# Design review of a minibinder for a SPOR domain-containing protein

The starting design is a two-helix, 63-residue minibinder that lies across strands and loops of its target, a SPOR domain-containing protein from unclassified Elusimicrobiota.

Starting design: MTQEEFEEKMQEFQEKIKELFKLFRKSKDPEERKKLLSEIRKAHTSQSDFLMAYNAEFSKSGQ

Target (possibly one domain of the protein): MTGPALLALLASLAGASRPAAAQPSAPAYAAVPQPKDWMRLYPMRQYGAYWHLQLSVPAKRYAKVRAQALKTLEKAGARHTVPVDNSISDDKTHYQQFSVELGRVQAAKALEALRKSGRVGRLAQDDNRLSGVEAEVPAKLAKLRSERERLAGAPASAEAVGEILAHLSAVQAAYDASRDRVLLNIVIEGER

In silico complex, binder last:
Amino acid sequence: MTGPALLALLASLAGASRPAAAQPSAPAYAAVPQPKDWMRLYPMRQYGAYWHLQLSVPAKRYAKVRAQALKTLEKAGARHTVPVDNSISDDKTHYQQFSVELGRVQAAKALEALRKSGRVGRLAQDDNRLSGVEAEVPAKLAKLRSERERLAGAPASAEAVGEILAHLSAVQAAYDASRDRVLLNIVIEGER
Amino acid sequence: MTQEEFEEKMQEFQEKIKELFKLFRKSKDPEERKKLLSEIRKAHTSQSDFLMAYNAEFSKSGQ
């Protein structure tokens, strides 16, 4: 028998689902689930922090500061998420973007070193906090596992609960992985 | 939004910015170059705002 908590959970997760495939000449089977709108209630976190630094430097120093920034990011173990050739360097215009993933400790060290290289125009450090949805996931997983044990005689319900369990497990894993993942965006622009 | 949708949007920003740099490098008109640099700055700001909104969505989900 499906518990009231399970019915409430399924109702709260009501997503678009396809009609079952037509079946008069084929074995009965449930339609294969499609990516569902209910998964948007439980998004997967990719970064634990987003940091942005904009620097202005004298044009004379731009090439040196850019080269030092690349070296600093390399030493920090940064992985570039934007091509390094997103840049302009000619006689009147000096502009470079870097966007990198790196660990939190190394991102903090890199940011500290980089901000000393010029005039800081914009500095934003928005560390993501544990959301209420993410904080509730362990308890929801425990309840759903318990309810799933009661659904041996209801295979469609057991399959639906299993799908929800798989997604929520992935959400928890994504949060854990994101704790030490920073996206650091840096703009260096030369001043005349 | 899903991870796939996020990655697609980030790729769209990347391609737009790449095209703006290409147009800047081809242009010899100082006023056009100034406008294109302004567009590059706007595109980078829009990307940053998108990332901040994406992260804020996680915070709001807990309310």
């Amino acid at each position: 028998m499906t518990g009231p908590a399970l019915l409430a959970l399924l109702a709260s997760l009501a997503g678009a689902s396809r009609p079952a495939a037509a079946q008069p000449s084929a074995p009965a089977y449930a339609a294969v689930p499609q990516p569902k709108d209910w998964m948007r209630l439980y998004p997967m976190r990719q970064y634990g922090a987003y940091w942005h630094l904009q620097l202005s430097v004298p044009a004379k120093r731009y090439a040196k500061v850019r080269a030092q920034a690349l070296k600093t990011l390399e030493k920090a173990g940064a992985r570039h998420t934007v091509p390094v050739d997103n840049s302009i360097s000619d006689d009147k215009t000096h502009y470079q973007q870097f966007s990198v993933e790196l660990g939190r400790v190394q991102a903090a060290k890199a940011l500290e070193a980089l901000r000393k290289s010029g005039r800081v125009g914009r500095l934003a450090q928005d560390d993501n906090r544990l959301s209420g949805v993410e904080a509730e996931v362990p308890a929801k997983l425990a309840k759903l596992r318990s309810e799933r044990e009661r659904l041996a005689g209801a295979p469609a319900s057991a399959e639906a609960v299993g799908e929800i369990l798989a997604h929520l497990s992935a959400v928890q894993a994504a949060y854990d992985a994101s704790r030490d993942r920073v996206l650091l965006n840096i703009v260096i622009e030369g001043e005349r | 939004m899903t991870q796939e949708e996020f990655e697609e949007k980030m790729q769209e920003f990347q391609e737009k910015i790449k095209e703006l740099f290409k147009l800047f490098r081809k242009s010899k008109d100082p006023e056009e170059r100034k406008k294109l640099l302004s567009e590059i700055r706007k595109a980078h700001t829009s990307q940053s705002d998108f990332l901040m909104a994406y992260n804020a969505e996680f915070s709001k989900s807990g309310q």

The binder's first helix sets Phe21 and Phe24 against target Ile88. Its second runs past target Tyr95 and Tyr50 toward Pro43, forming salt bridges with target Asp90, Glu189 and Arg122. All structures here are predictions, and the outcomes are computed from their interfaces rather than measured.

Each candidate is compared with the parent sequence, the best design so far. Replacements always refer to the binder and carry forward only where stated.

## Arg25His/Phe58Leu

Binder Arg25 hydrogen-bonds to the backbone of target Asp85 and Ser87, while binder Phe58 rests on target Pro43 and Arg45. Computed binding is essentially unchanged. In a shifted pose, the histidine keeps the Ser87 bond and meets target Ile88, and the leucine keeps Pro43. Gains and losses may cancel.

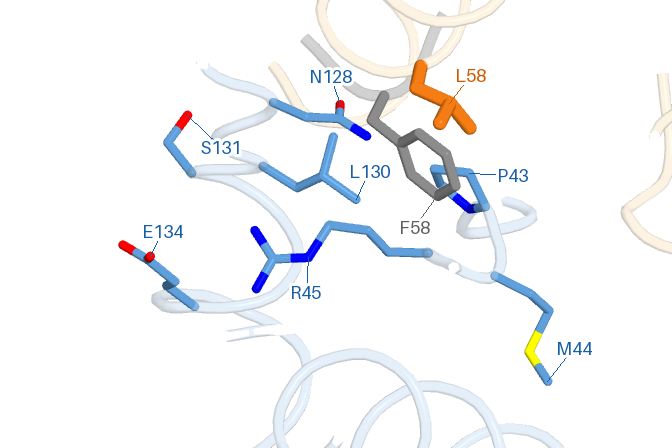
Phe58Leu near target Pro43 and Arg45, with the old side chain gray, the new one orange and target residues blue. Dashes in these pictures mark polar contacts in a single prediction; the discussion ignores those that don't recur across predictions.

## Phe21Leu/Ser61Glu

Binder Phe21 nestles among target Asn86, Ser87, Ile88 and Tyr95, whereas binder Ser61 only grazes the target. This candidate underperforms in silico and cannot be placed reliably. Losing the well-packed ring is a plausible cause, though the added charge may contribute.

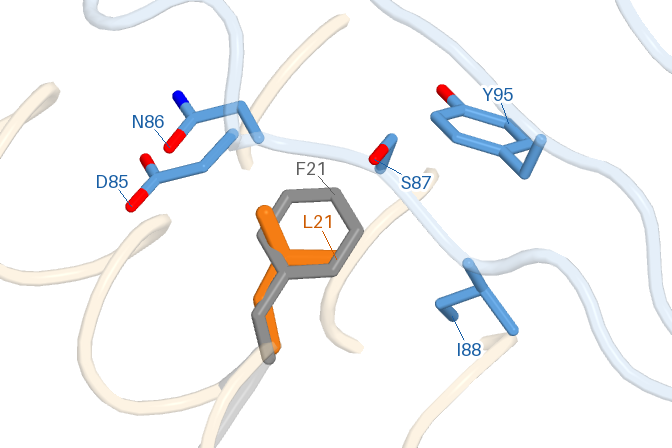
Phe21Leu, laid onto the parent's pose, beside target Asn86, Ile88 and Tyr95.

## Ile40Tyr

Binder Ile40 leans on target Tyr95. The predicted effect of tyrosine here is negative. No dependable pose emerges, perhaps because the larger ring crowds a space that fits isoleucine.

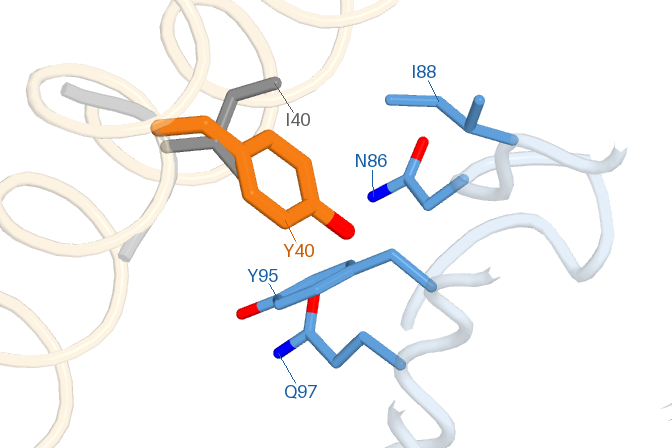
Ile40Tyr, laid onto the parent's pose, near target Ile88 and Tyr95.

## Gly62Trp

Binder Gly62 just brushes target Ser131 and Gly132. With tryptophan, predicted affinity holds about level. The indole reaches target Tyr42, Pro43, Val133 and Val137, so the contacts do not explain the lack of gain.

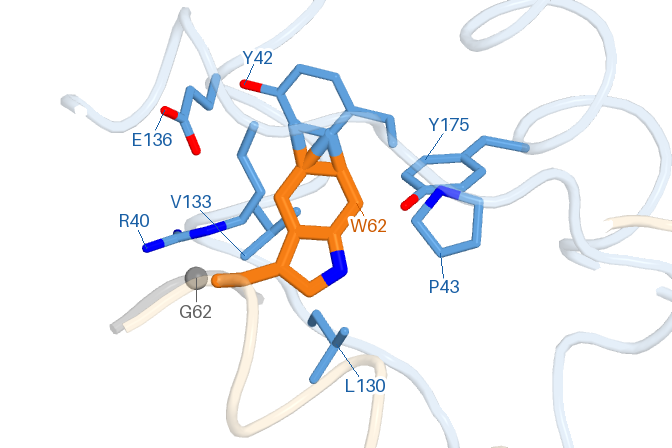
Gly62Trp beside target Tyr42, Pro43 and Val133.

## Arg25Leu/Ser48Ile

Binder Arg25 bonds to the target backbone, and binder Ser48 hydrogen-bonds to target Arg122. Computed binding goes down sharply, leaving no trustworthy pose. Neither new side chain can hydrogen-bond, which may explain the drop, but their effects cannot be separated.

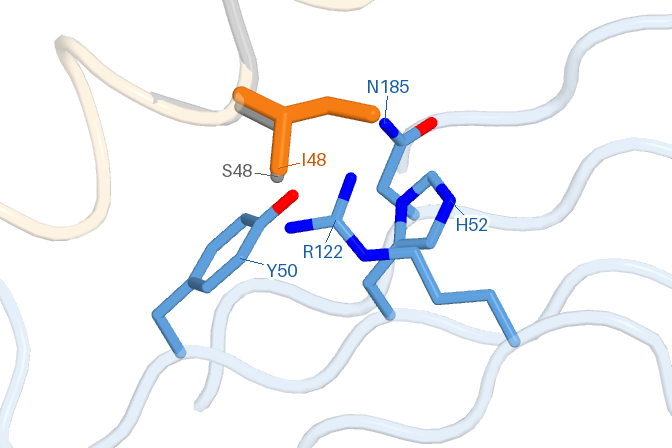
Ser48Ile, laid onto the parent's pose, near target His52 and Arg122.

## Phe24Ser

Binder Phe24 covers target Ile88 and Thr93. Serine is disfavored by the calculation, and the binder's placement becomes uncertain. A small polar side chain probably cannot supply the ring's hydrophobic packing.

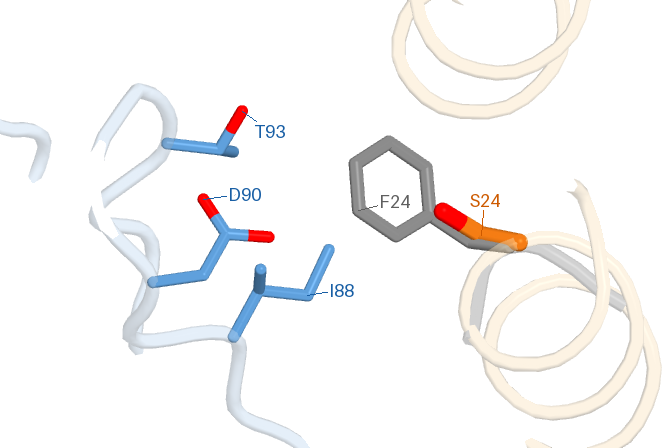
Phe24Ser, laid onto the parent's pose, beside target Ile88, Asp90 and Thr93.

## Phe21Met/Arg41His

Binder Phe21 sits against the target's Ile88 patch, and binder Arg41 pairs with target Glu189. Predicted affinity falls, and the model settles on no clear arrangement. Methionine lacks the flat ring and histidine is short and mostly neutral, so either could be responsible.

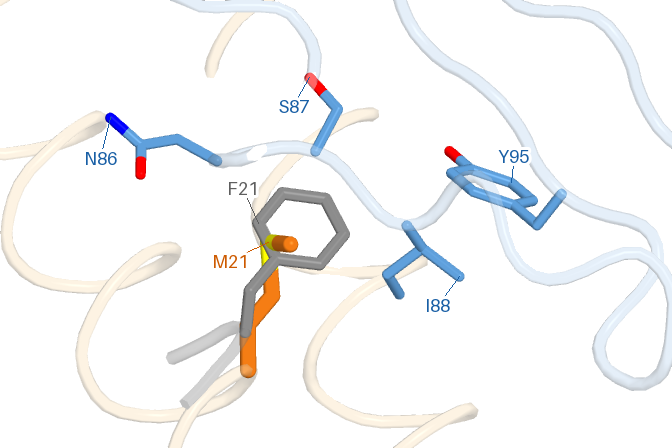
Phe21Met among target Asn86, Ser87, Ile88 and Tyr95.

## Phe21Tyr/Gly62Tyr

Binder Phe21 spans target Asn86, Ser87, Ile88 and Tyr95, while binder Gly62 makes scant contact. The pair outperforms the parent sequence in silico and is carried forward.

The pose shifts, with binder Tyr21 on target Asn86 and Ile88, and binder Tyr62 on target Pro43 and Val133. Binder Ser48 gains a hydrogen bond to target His52, and binder Met52 meets target Asp126, but binder His44 loses its bonds to target Tyr95 and Gln97. Since tryptophan at position 62 makes little difference, a ring there may not be the whole explanation.

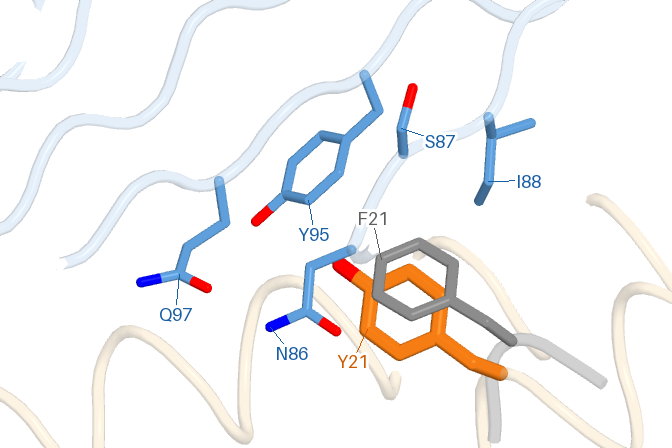
Phe21Tyr beside target Asn86, Ile88 and Tyr95.

## Gln11Phe

Binder Gln11, in the first helix, has no persistent target contact. Computed binding goes up, and the replacement joins the parent sequence. The phenylalanine also lacks a steady partner. Elsewhere, binder Phe58 and Tyr62 pick up target Met44 and Val171, respectively, while binder Asn55 loses a hydrogen bond to target Asn128. The benefit is presumably indirect.

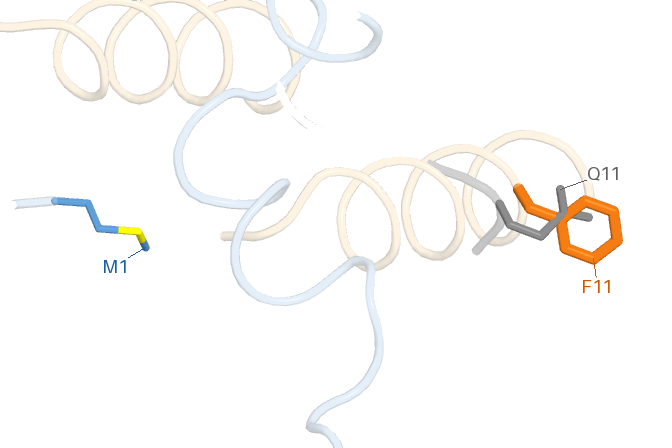
Gln11Phe shown with target Met1.

## Ile40Leu/Ser48His/Tyr62Ala

Binder Ile40 touches target Tyr95, and binder Ser48 bonds to target His52. Binder Tyr62 lies among target Tyr42, Pro43, Leu130, Val133 and Val171 and bonds to the Pro43 backbone. The predicted effect is strongly negative, and no credible complex results. Removing the embedded tyrosine is a likely contributor, although it is not tested alone.

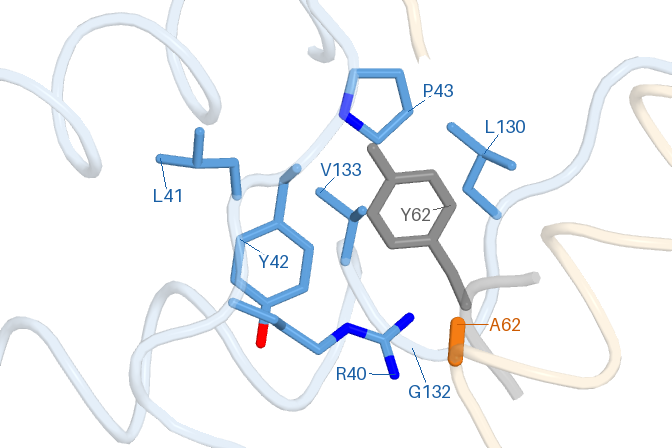
Tyr62Ala near target Tyr42, Pro43, Leu130 and Val133.

## Tyr21Phe/Phe24His/Phe58Val

Binder Tyr21 and Phe24 share target Ile88, while binder Phe58 contacts target Pro43, Met44, Arg45 and Leu130. The calculation disfavors this combination. The binder moves, and its restored Phe21 adds target Tyr95 and Gln97. However, the histidine lacks the old contact with target Thr93, and the valine merely skims target Arg129. Hydrogen bonds to target Ser87, Asn128 and Pro43 also disappear. These losses plausibly outweigh the gains.

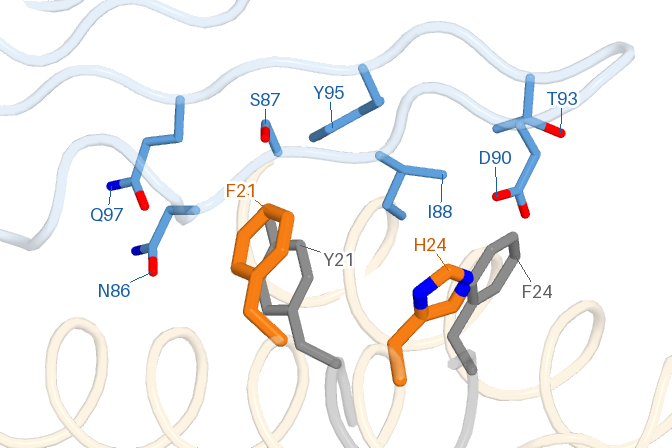
Tyr21Phe/Phe24His near target Ile88, Thr93 and Tyr95.

## Phe24Tyr/Leu37Phe

Binder Phe24 lies on target Ile88 and Thr93, and binder Leu37 on target Thr93 and Tyr95. Predicted affinity rises, and both replacements are kept. The tyrosine retains Ile88 and hydrogen-bonds to target Asp90. The phenylalanine covers Ile88, Thr93 and Tyr95, although binder Ile40 loses touch with Tyr95. The added hydroxyl, the broader packing or both may account for the gain.

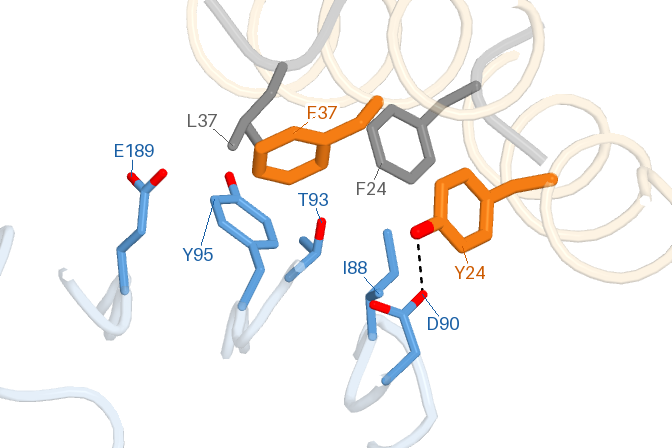
Phe24Tyr/Leu37Phe beside target Ile88, Asp90, Thr93 and Tyr95.

## Ser48Val/Ser59Lys/Gln63Asn

Binder Ser48 now only grazes target His52, Arg122 and Asn185. Binder Ser59 brushes target Asn128 and Arg129, and the binder's terminal Gln63 has no lasting partner. This candidate is favored by the calculation and becomes the parent sequence.

The valine presses against target His52. The lysine forms a salt bridge with target Asp126 and bonds to the neighboring Asp127 backbone, while the asparagine hydrogen-bonds to target Ser131. Binder Asn55 and Tyr62 also gain bonds, though binder Arg25 loses its bond to target Ser87. Engaging these loosely attached positions probably helps, but no single replacement can take the credit.

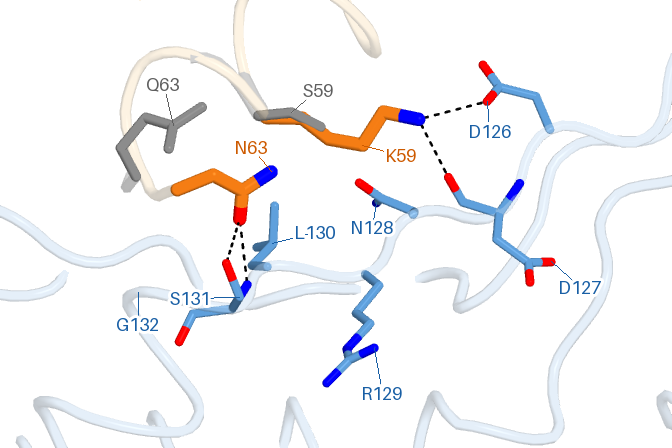
Ser59Lys/Gln63Asn near target Asp126, Asp127 and Ser131.

## Arg25His

Binder Arg25 now hydrogen-bonds only to the backbone of target Asp85. Histidine underperforms in silico. It bonds to the target's Ser87 backbone instead, and binder His44 loses contact with target Asn86. Arginine's reach may matter more in this parent sequence than at the start, where the same replacement paired with Phe58Leu is neutral.

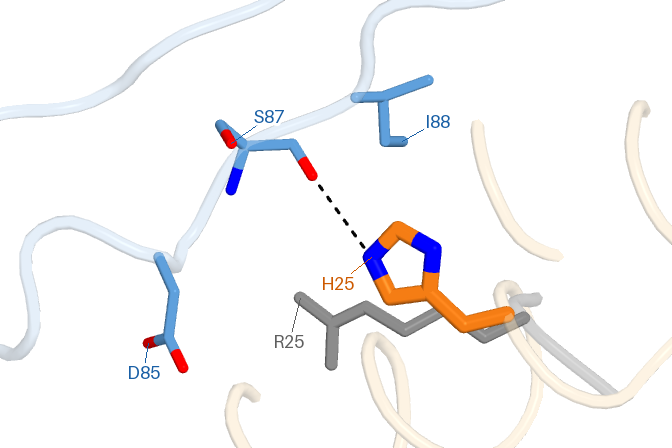
Arg25His beside target Asp85, Ser87 and Ile88.

## Arg25His/Lys34Asp/Leu51Ile

Binder Arg25 holds the target's Asp85 backbone, binder Lys34 has no regular target partner, and binder Leu51 rests on target Tyr50. Computed binding goes down. The aspartate forms a salt bridge with target Lys92 and the isoleucine keeps Tyr50, but the histidine again switches to target Ser87. Binder Gln3 also loses its bond to target Met44. The new charge pair apparently fails to offset the histidine's cost.

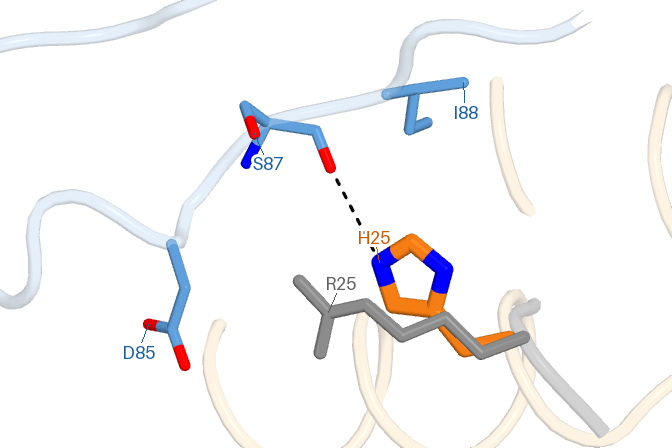
Arg25His in this combination, near target Asp85, Ser87 and Ile88.

## The resulting design

The best design carries Gln11Phe/Phe21Tyr/Phe24Tyr/Leu37Phe/Ser48Val/Ser59Lys/Gly62Tyr/Gln63Asn. It far outperforms the starting design in silico, and its interface is predicted with confidence.

Final sequence: MTQEEFEEKMFEFQEKIKELYKLYRKSKDPEERKKLFSEIRKAHTSQVDFLMAYNAEFKKSYN

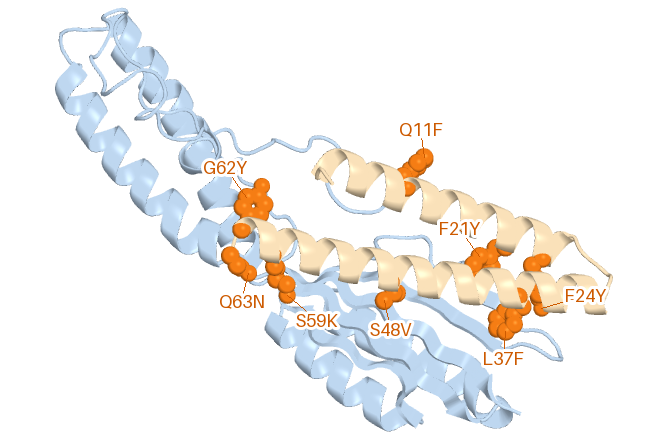
The final complex, with the target pale blue, the binder pale orange and side chains that differ from the start as orange spheres.

## What this target wants

The predictions favor aromatic side chains at binder positions 21, 24 and 37 around target Ile88 and Tyr95, with a hydroxyl at 24 reaching target Asp90. At the other end, the favored design tucks binder Tyr62 against target Pro43 and Val133, with binder Phe58 also on Pro43. In between, binder Val48, Leu51 and Met52 supply nonpolar packing across target His52 and Tyr50.

Charged binder residues Arg33, Arg41, Asp49 and Lys59 pair with target Asp90, Glu189, Arg122 and Asp126, respectively. Binder Arg25, Asn55 and Asn63 hydrogen-bond to the target backbone. Most of these choices are supported only in combination or by their modelled contacts, whereas binder Phe11 is favored on its own despite lacking a steady contact.

In the binder, the predictions argue against serine at 24, tyrosine at 40 and, in the final background, histidine at 25. They also disfavor the combinations that remove the ring at 21 or 62.